Side-chain changes in a nanobody designed against an anti-sigma factor antagonist

The target was the anti-sigma factor antagonist from a Planctomycetaceae bacterium, with the sequence: MSNESRITMQNEGDVLILEIQEPRISEGLVIEALSSELEIILQDSKYKKVLLDLHQVELMSSGMLSVLVRLYRELAERNGRFALCGVRPSVQKVFQITRLDQLFRIEPDVIYGISRLNK

The starting nanobody, numbered sequentially like the target, was: QVQLVESGGGLVQAGGTLKLSCAASGSISSIVLMAWYRQAPGKQRELVASILLGFLTDYADSVKGRFTISKDNAENTLYLRMNSLKPEDTAVYYCKAVSDDGFDFYQYWGQGTQVTVSS

Here is the predicted structure of the unmutated complex.
């Protein structure tokens, strides 16, 4: 249970696809586990095109926003590209209230997300 | 293009206060992230503080509680208020901006301003 990955990794060309497996990202232990796993994955600076797939995420608290902001900053600092996809209306509303929808590249699904990162 | 001009550095006694400024000009509407970095002699350049979208702040552990990053939108100026200065804060301080055109990130640096903290 405590050793199960909450993130599935796949590569499509030079795009790293990270699918979040947690349907409810609401409290500190889940957020910290996701943050730690993302940090480990992105220790490898070769990943410059990252697509975060949120299609399984039904609920996301504001605490997770800081993790997403750090991921955005990391890709910005390595001159990479970062996009989100599969964002449900409930999560979209959180982005809109905080104006992070103006920052994040949000695409309907993985196919559009990969296309956005390869433009 | 974005131009960044730092000011406000100087010599100050330990325990003192300085306020650094970084005036941004040019294509500033696309700036999403601004930050202060510092480089002491013989050391690598390190992040001091950053501000994303004018409100999401982050600080290095060594400066938490002593330094405050802020941005004045009317003047397009980034600030760093440095309280309780220590000799270890002696460095050249650099302003950084990151712009996001929807596809790529672009990074801009100021020329730096010297801060010297005497014991």

All structures and binding outcomes described here were predicted by computer rather than measured.

S30G changed a CDR1 serine that had no steady contact with the target. The change was predicted to spare affinity, and the starting design remained the running best. Gly30 made no steady contact either, which probably explains the tolerance.

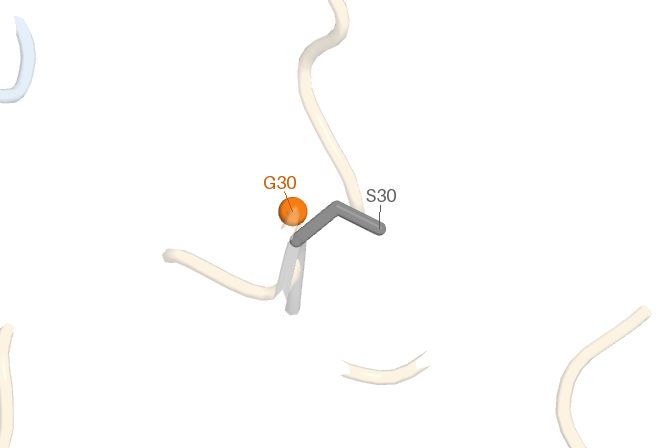
S30G, with no target residue near enough to draw; close-ups show old side chains in gray, new ones in orange and target residues in blue. In every panel, a dashed line is a polar contact in that particular model; some don't hold up in repeat predictions, and the text doesn't count them.

L52M+Q107N changed a CDR2 leucine lying against target Val69 and Leu103, and a CDR3 glutamine hydrogen-bonded to the backbone of target Ala76 and Glu77. The predicted effect on affinity was beneficial, and both changes were carried forward. Met52 kept the leucine's partners and added target Tyr72, while Asn107 bonded to the Ala76 backbone and to target Asn79. Either the flexible methionine or the shorter amide may have fitted better.

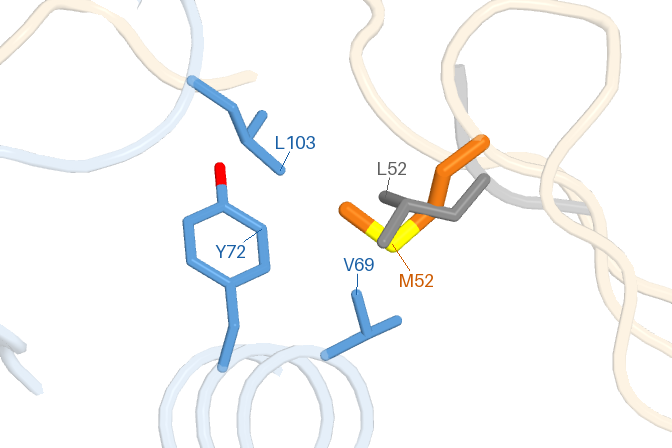
L52M with target Val69, Tyr72 and Leu103.

F105W+N107G changed that asparagine and a CDR3 phenylalanine resting on target Tyr72, Leu75, Ala76 and Gly80. Computationally, this binder compared very unfavorably with the running best. No reliable binding mode emerged. Tryptophan may have been too bulky, and glycine had no side chain for hydrogen bonding.

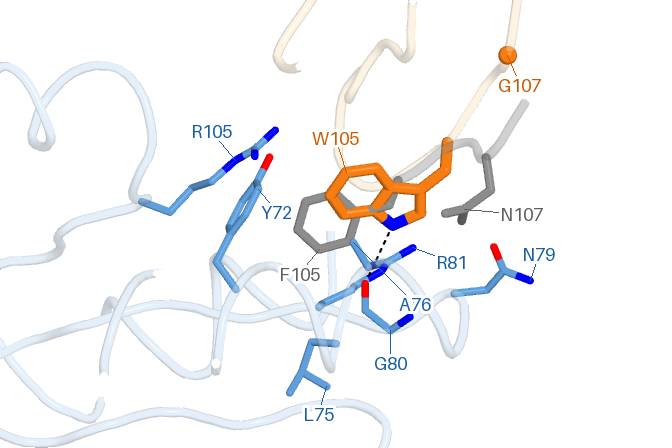
F105W+N107G with target Tyr72, Leu75, Ala76, Asn79 and Gly80.

D58S+F105Y changed the same phenylalanine and a CDR2 aspartate salt-bridged to target Arg70 and Arg73. The pair severely compromised predicted affinity. Ser58 made no lasting contact, and Tyr105 retained only target Tyr72 and Ala76. Losing an acid beside the arginines was a plausible cause, although the added hydroxyl may also have fitted poorly.

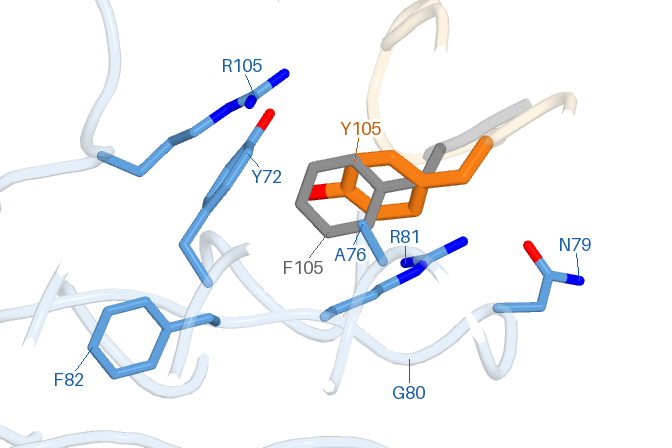
F105Y with target Tyr72, Ala76 and Gly80.

S50E changed a CDR2 serine hydrogen-bonded to target Arg73. No appreciable effect on affinity was expected, and the change was not kept. Glu50 formed a salt bridge with Arg73, but binder Asp58 lost its own, so one ion pair apparently just replaced another.

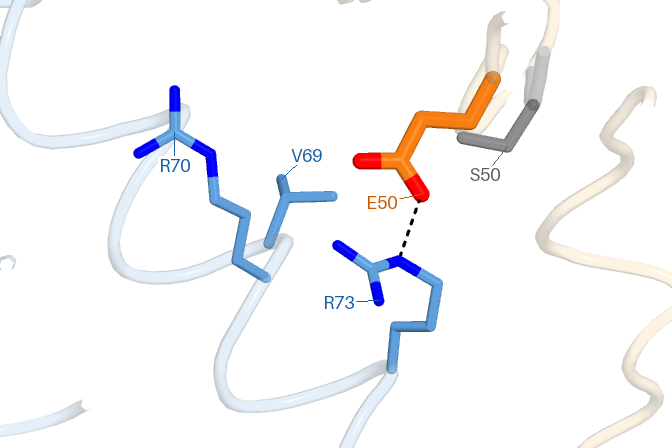
S50E with target Val69, Arg70 and Arg73.

K96G+G102D changed two CDR3 residues, a lysine salt-bridged to target Glu77 and a glycine whose backbone bonded to target Arg105 and Arg116. The variant was computed to bind much less favorably than the running best. It could not be placed confidently on the target. Removing the lysine's ion pair may have been responsible, though this variant alone could not separate the changes.

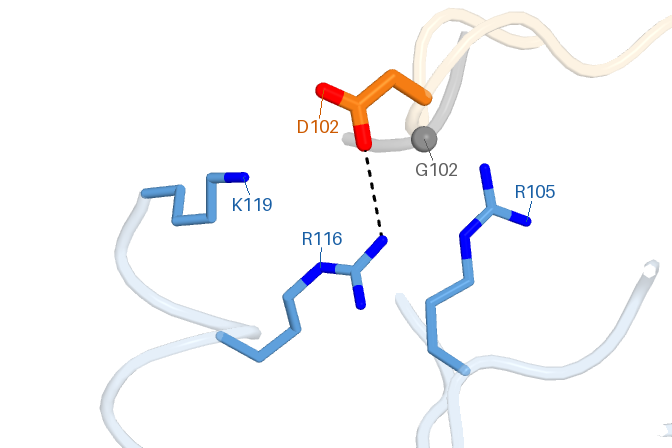
G102D with target Arg105, Arg116 and Lys119.

L53D+D104E changed a CDR2 leucine packed against target Arg99 and Leu100, and a CDR3 aspartate paired with target Arg81. The combination was predicted to compromise affinity. Glu104 preserved the salt bridge, but Asp53 only grazed target Thr98 and Arg99, and binder Phe103 lost its backbone bond to Arg81. A carboxylate was probably a poor substitute for leucine beside nonpolar Leu100.

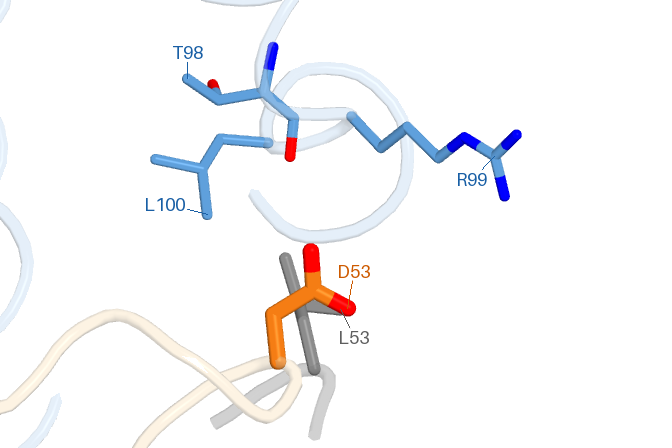
L53D with target Thr98, Arg99 and Leu100.

V98M+F105L changed a CDR3 valine that brushed target Ala76, and the phenylalanine spanning target Tyr72, Leu75, Ala76 and Gly80. The modelled effect on affinity was detrimental. Met98 reached target Arg73 and Ala76, while Leu105 held only Ala76. Binder Asp104 lost its bridge to target Arg81 and binder Asn107 its bond to Ala76, suggesting that the loop sat less well.

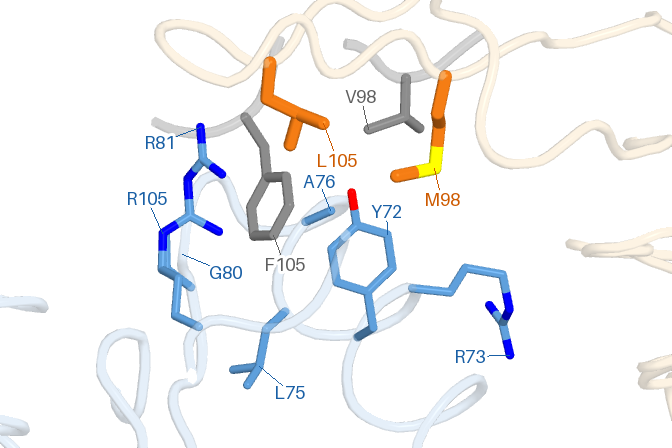
V98M+F105L with target Tyr72, Arg73, Leu75, Ala76 and Gly80.

L33P+D100T changed a CDR1 leucine resting on target Arg73, and a CDR3 aspartate that hydrogen-bonded to target Tyr72 and paired with target Arg105. Predicted binding was far poorer than for the running best. The complex had no dependable arrangement. Proline could have distorted the backbone, and threonine could not supply the aspartate's charge.

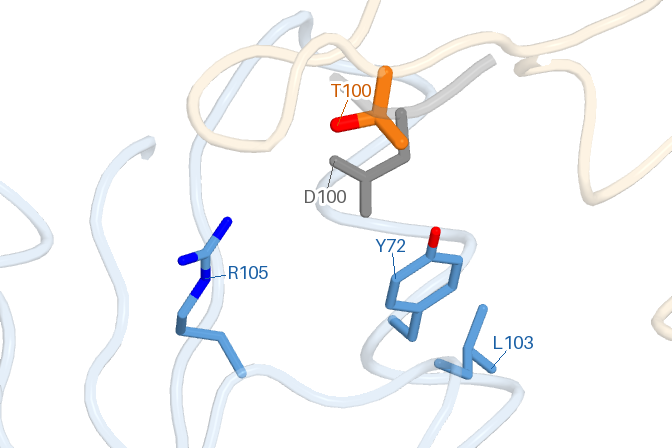
D100T with target Tyr72, Leu103 and Arg105.

N107F changed the asparagine bonded to target Asn79 and the Ala76 backbone. This change alone greatly compromised predicted affinity. No credible pose was found, probably because a bulky ring without hydrogen-bonding groups could not replace an amide at the end of the target helix.

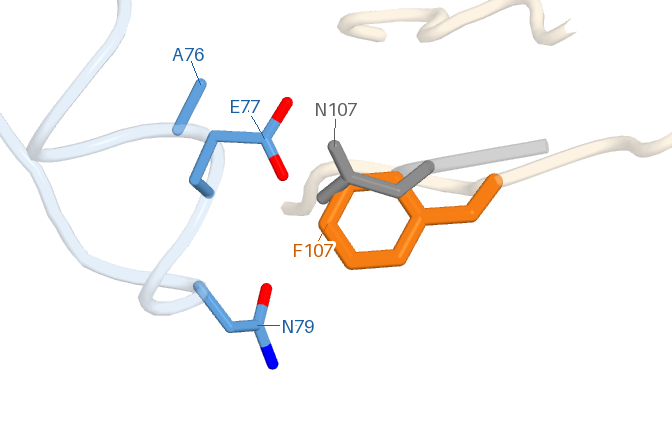
N107F with target Ala76, Glu77 and Asn79.

L33T+D104L changed the leucine on target Arg73 and the aspartate paired with target Arg81. The expected effect on affinity was detrimental. Thr33 made no steady contact, and Leu104 lay against Arg81 without a charge to offer. Binder Leu53 and Leu56 also left target Leu100. Lost packing and the lost ion pair may both have contributed.

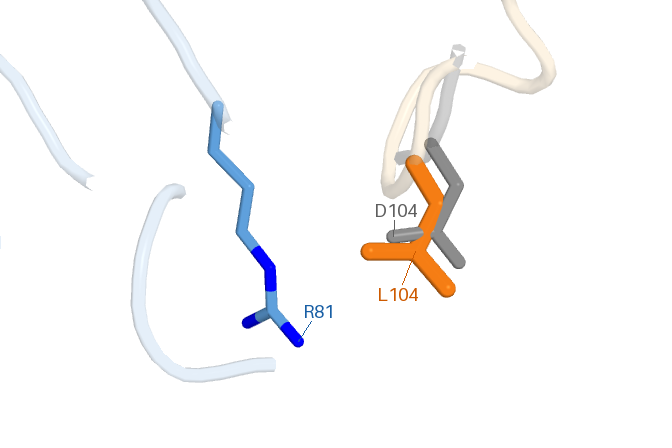
D104L with target Arg81.

D58E+F105I changed the aspartate bridging target Arg70 and Arg73, and the phenylalanine on target Tyr72, Leu75, Ala76 and Gly80. Computationally, this binder compared favorably with the running best and replaced it. Glu58 kept the bridge to Arg73 and lay along Arg70, while Ile105 touched Ala76 and target Arg81. Binder Tyr37, Leu47 and Phe55 gained packing on target Glu77, Arg73 and Thr98, respectively. The longer acid and smaller hydrophobe may have let the binder settle more closely, but neither could be credited alone.

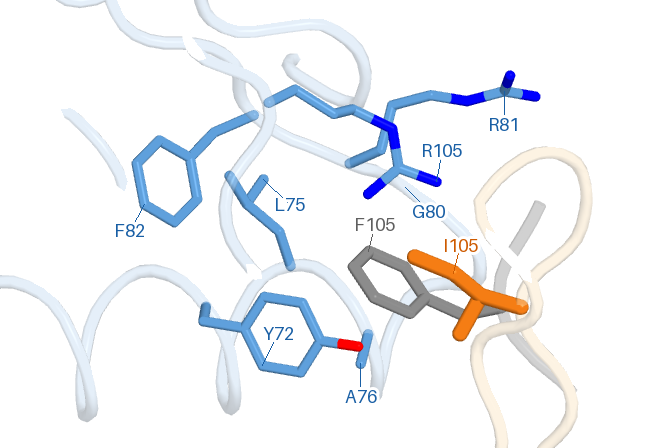
F105I with target Tyr72, Leu75, Ala76, Gly80 and Arg81.

L56R+D100E changed a CDR2 leucine touching target Val69 and Leu100, and the aspartate engaging target Tyr72 and Arg105. The pair was predicted to compromise affinity severely. No well-defined complex resulted. Arginine would have brought charge to a nonpolar patch, and glutamate may have been too long to reproduce the aspartate's bonds.

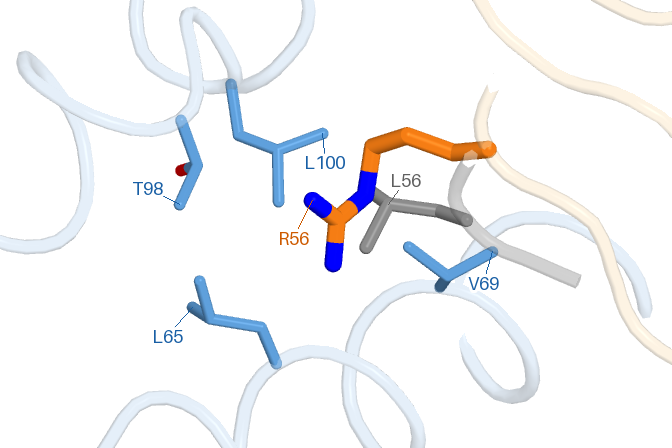
L56R with target Leu65, Val69, Thr98 and Leu100.

L33F changed the leucine lying on target Arg73. The computed effect on affinity was strongly detrimental. Phe33 touched target Tyr72 and Ala76 as well as Arg73, yet binder Phe55, Leu56 and Asp100 lost packing on target Thr98, Val69 and Tyr72, respectively. The larger ring probably pushed neighboring loops away from the target.

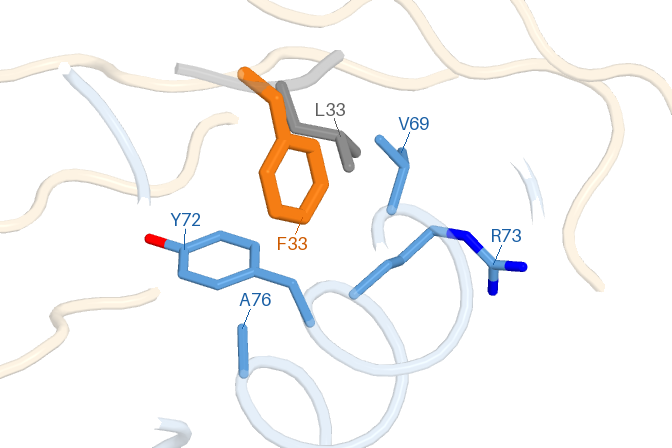
L33F with target Val69, Tyr72, Arg73 and Ala76.

L33Q+E58K changed the same leucine and the glutamate that met target Arg70 and Arg73. In the prediction, this binder compared very unfavorably with the running best. Its position on the target was uncertain. Lysine would have faced like charges, and glutamine would have made a hydrophobic contact polar.

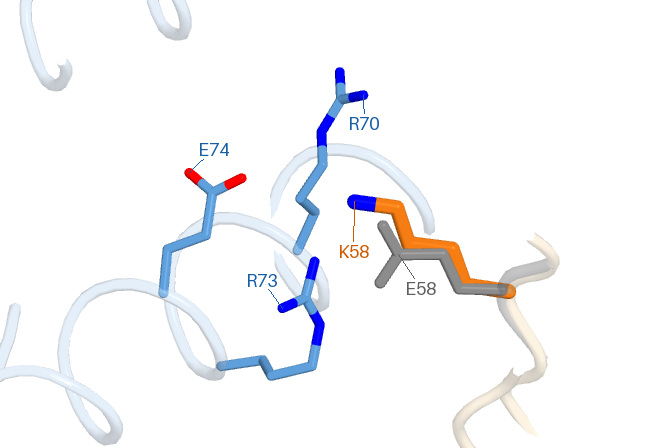
E58K, laid onto the earlier design's pose, with target Arg70, Arg73 and Glu74.

F55M+E58R changed that glutamate and a CDR2 phenylalanine resting on target Thr98. The changes sharply reduced predicted affinity. Again no trustworthy pose emerged. Repulsion from target Arg70 and Arg73 was the likely common cause, although position 58 was never changed alone.

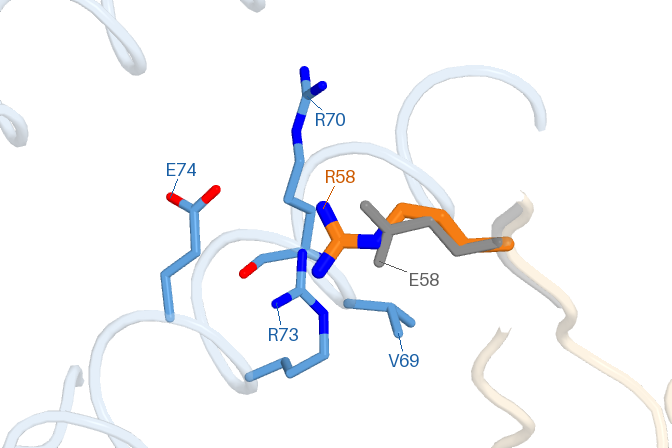
E58R, laid onto the earlier design's pose, with target Arg70, Arg73 and Glu74.

G102D changed the CDR3 glycine, which by then only skimmed target Arg105 and Arg116. The predicted effect on affinity was beneficial, and the variant became the running best. Asp102 formed salt bridges with target Arg116 and Lys119, and binder Phe103 gained packing on target Arg81, Phe82 and Arg105. The acid appeared to complement this basic patch, which pointed to K96G as the problem in the earlier pair, although the background had since changed.

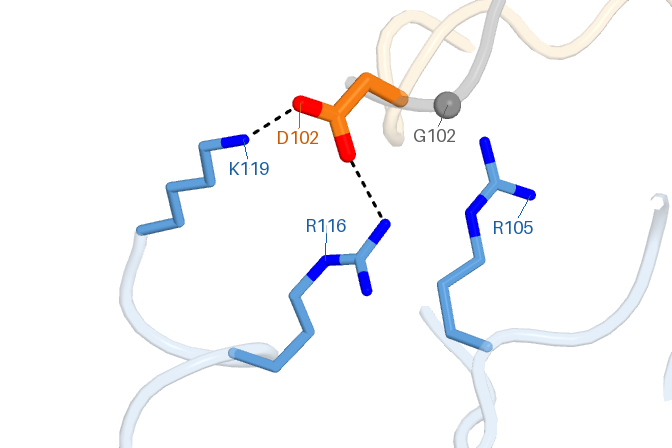
G102D with target Arg105, Arg116 and Lys119.

I105V changed the isoleucine packed against target Ala76. The binder carrying it was computed to bind unfavorably compared with the running best. Val105 still touched Ala76, but binder Phe103 lost contact with target Phe82. The extra carbon of isoleucine may have helped support the loop.

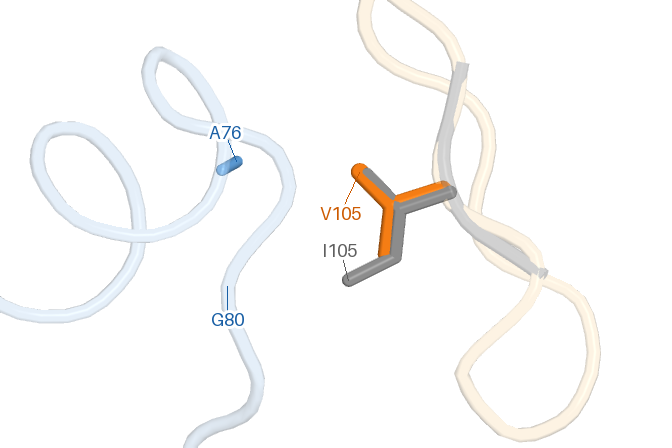
I105V with target Ala76 and Gly80.

The best design overall carried L52M+D58E+G102D+F105I+Q107N. It was predicted to bind far better than the starting nanobody, with a confidently modelled interface, and its sequence was: QVQLVESGGGLVQAGGTLKLSCAASGSISSIVLMAWYRQAPGKQRELVASIMLGFLTEYADSVKGRFTISKDNAENTLYLRMNSLKPEDTAVYYCKAVSDDDFDIYNYWGQGTQVTVSS

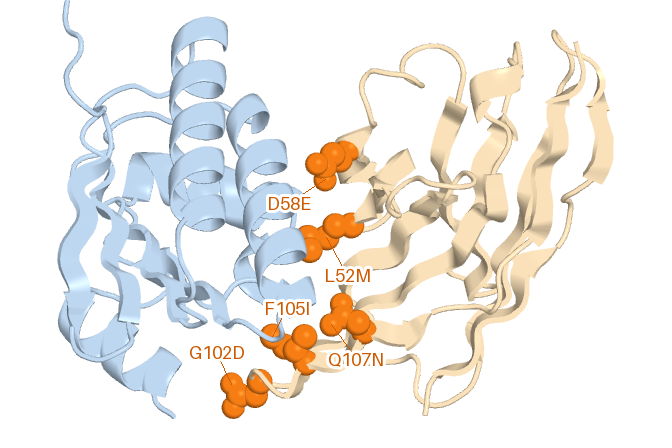
The final complex, with the target in pale blue, the binder in pale orange and side chains that differ from the start as orange spheres.

Overall, the predictions favored acids facing the target's basic residues: binder Glu58 at Arg73, Asp100 at Arg105 and Tyr72, and Asp102 at Arg116 and Lys119. Binder Lys96 supplied the opposite charge for target Glu77. They also favored nonpolar side chains at binder positions 52, 53, 55 and 56 over the patch formed by target Val69, Thr98, Leu100 and Leu103, with binder Phe103 lying across target Arg81, Phe82 and Arg105. Along the target helix, the preferred binder residues were leucine at 33 against Arg73, isoleucine at 105 against Ala76, and an amide at 107 bonded to the Ala76 backbone.

The predictions disfavored phenylalanine at binder positions 33 and 107 and valine at 105, and a second acid aimed at target Arg73 brought no gain. With less certainty, because these changes came in pairs, they also argued against a basic or neutral residue at binder position 58, charge at 53 or 56, large aromatics at 105, and replacing binder Lys96 or Asp100.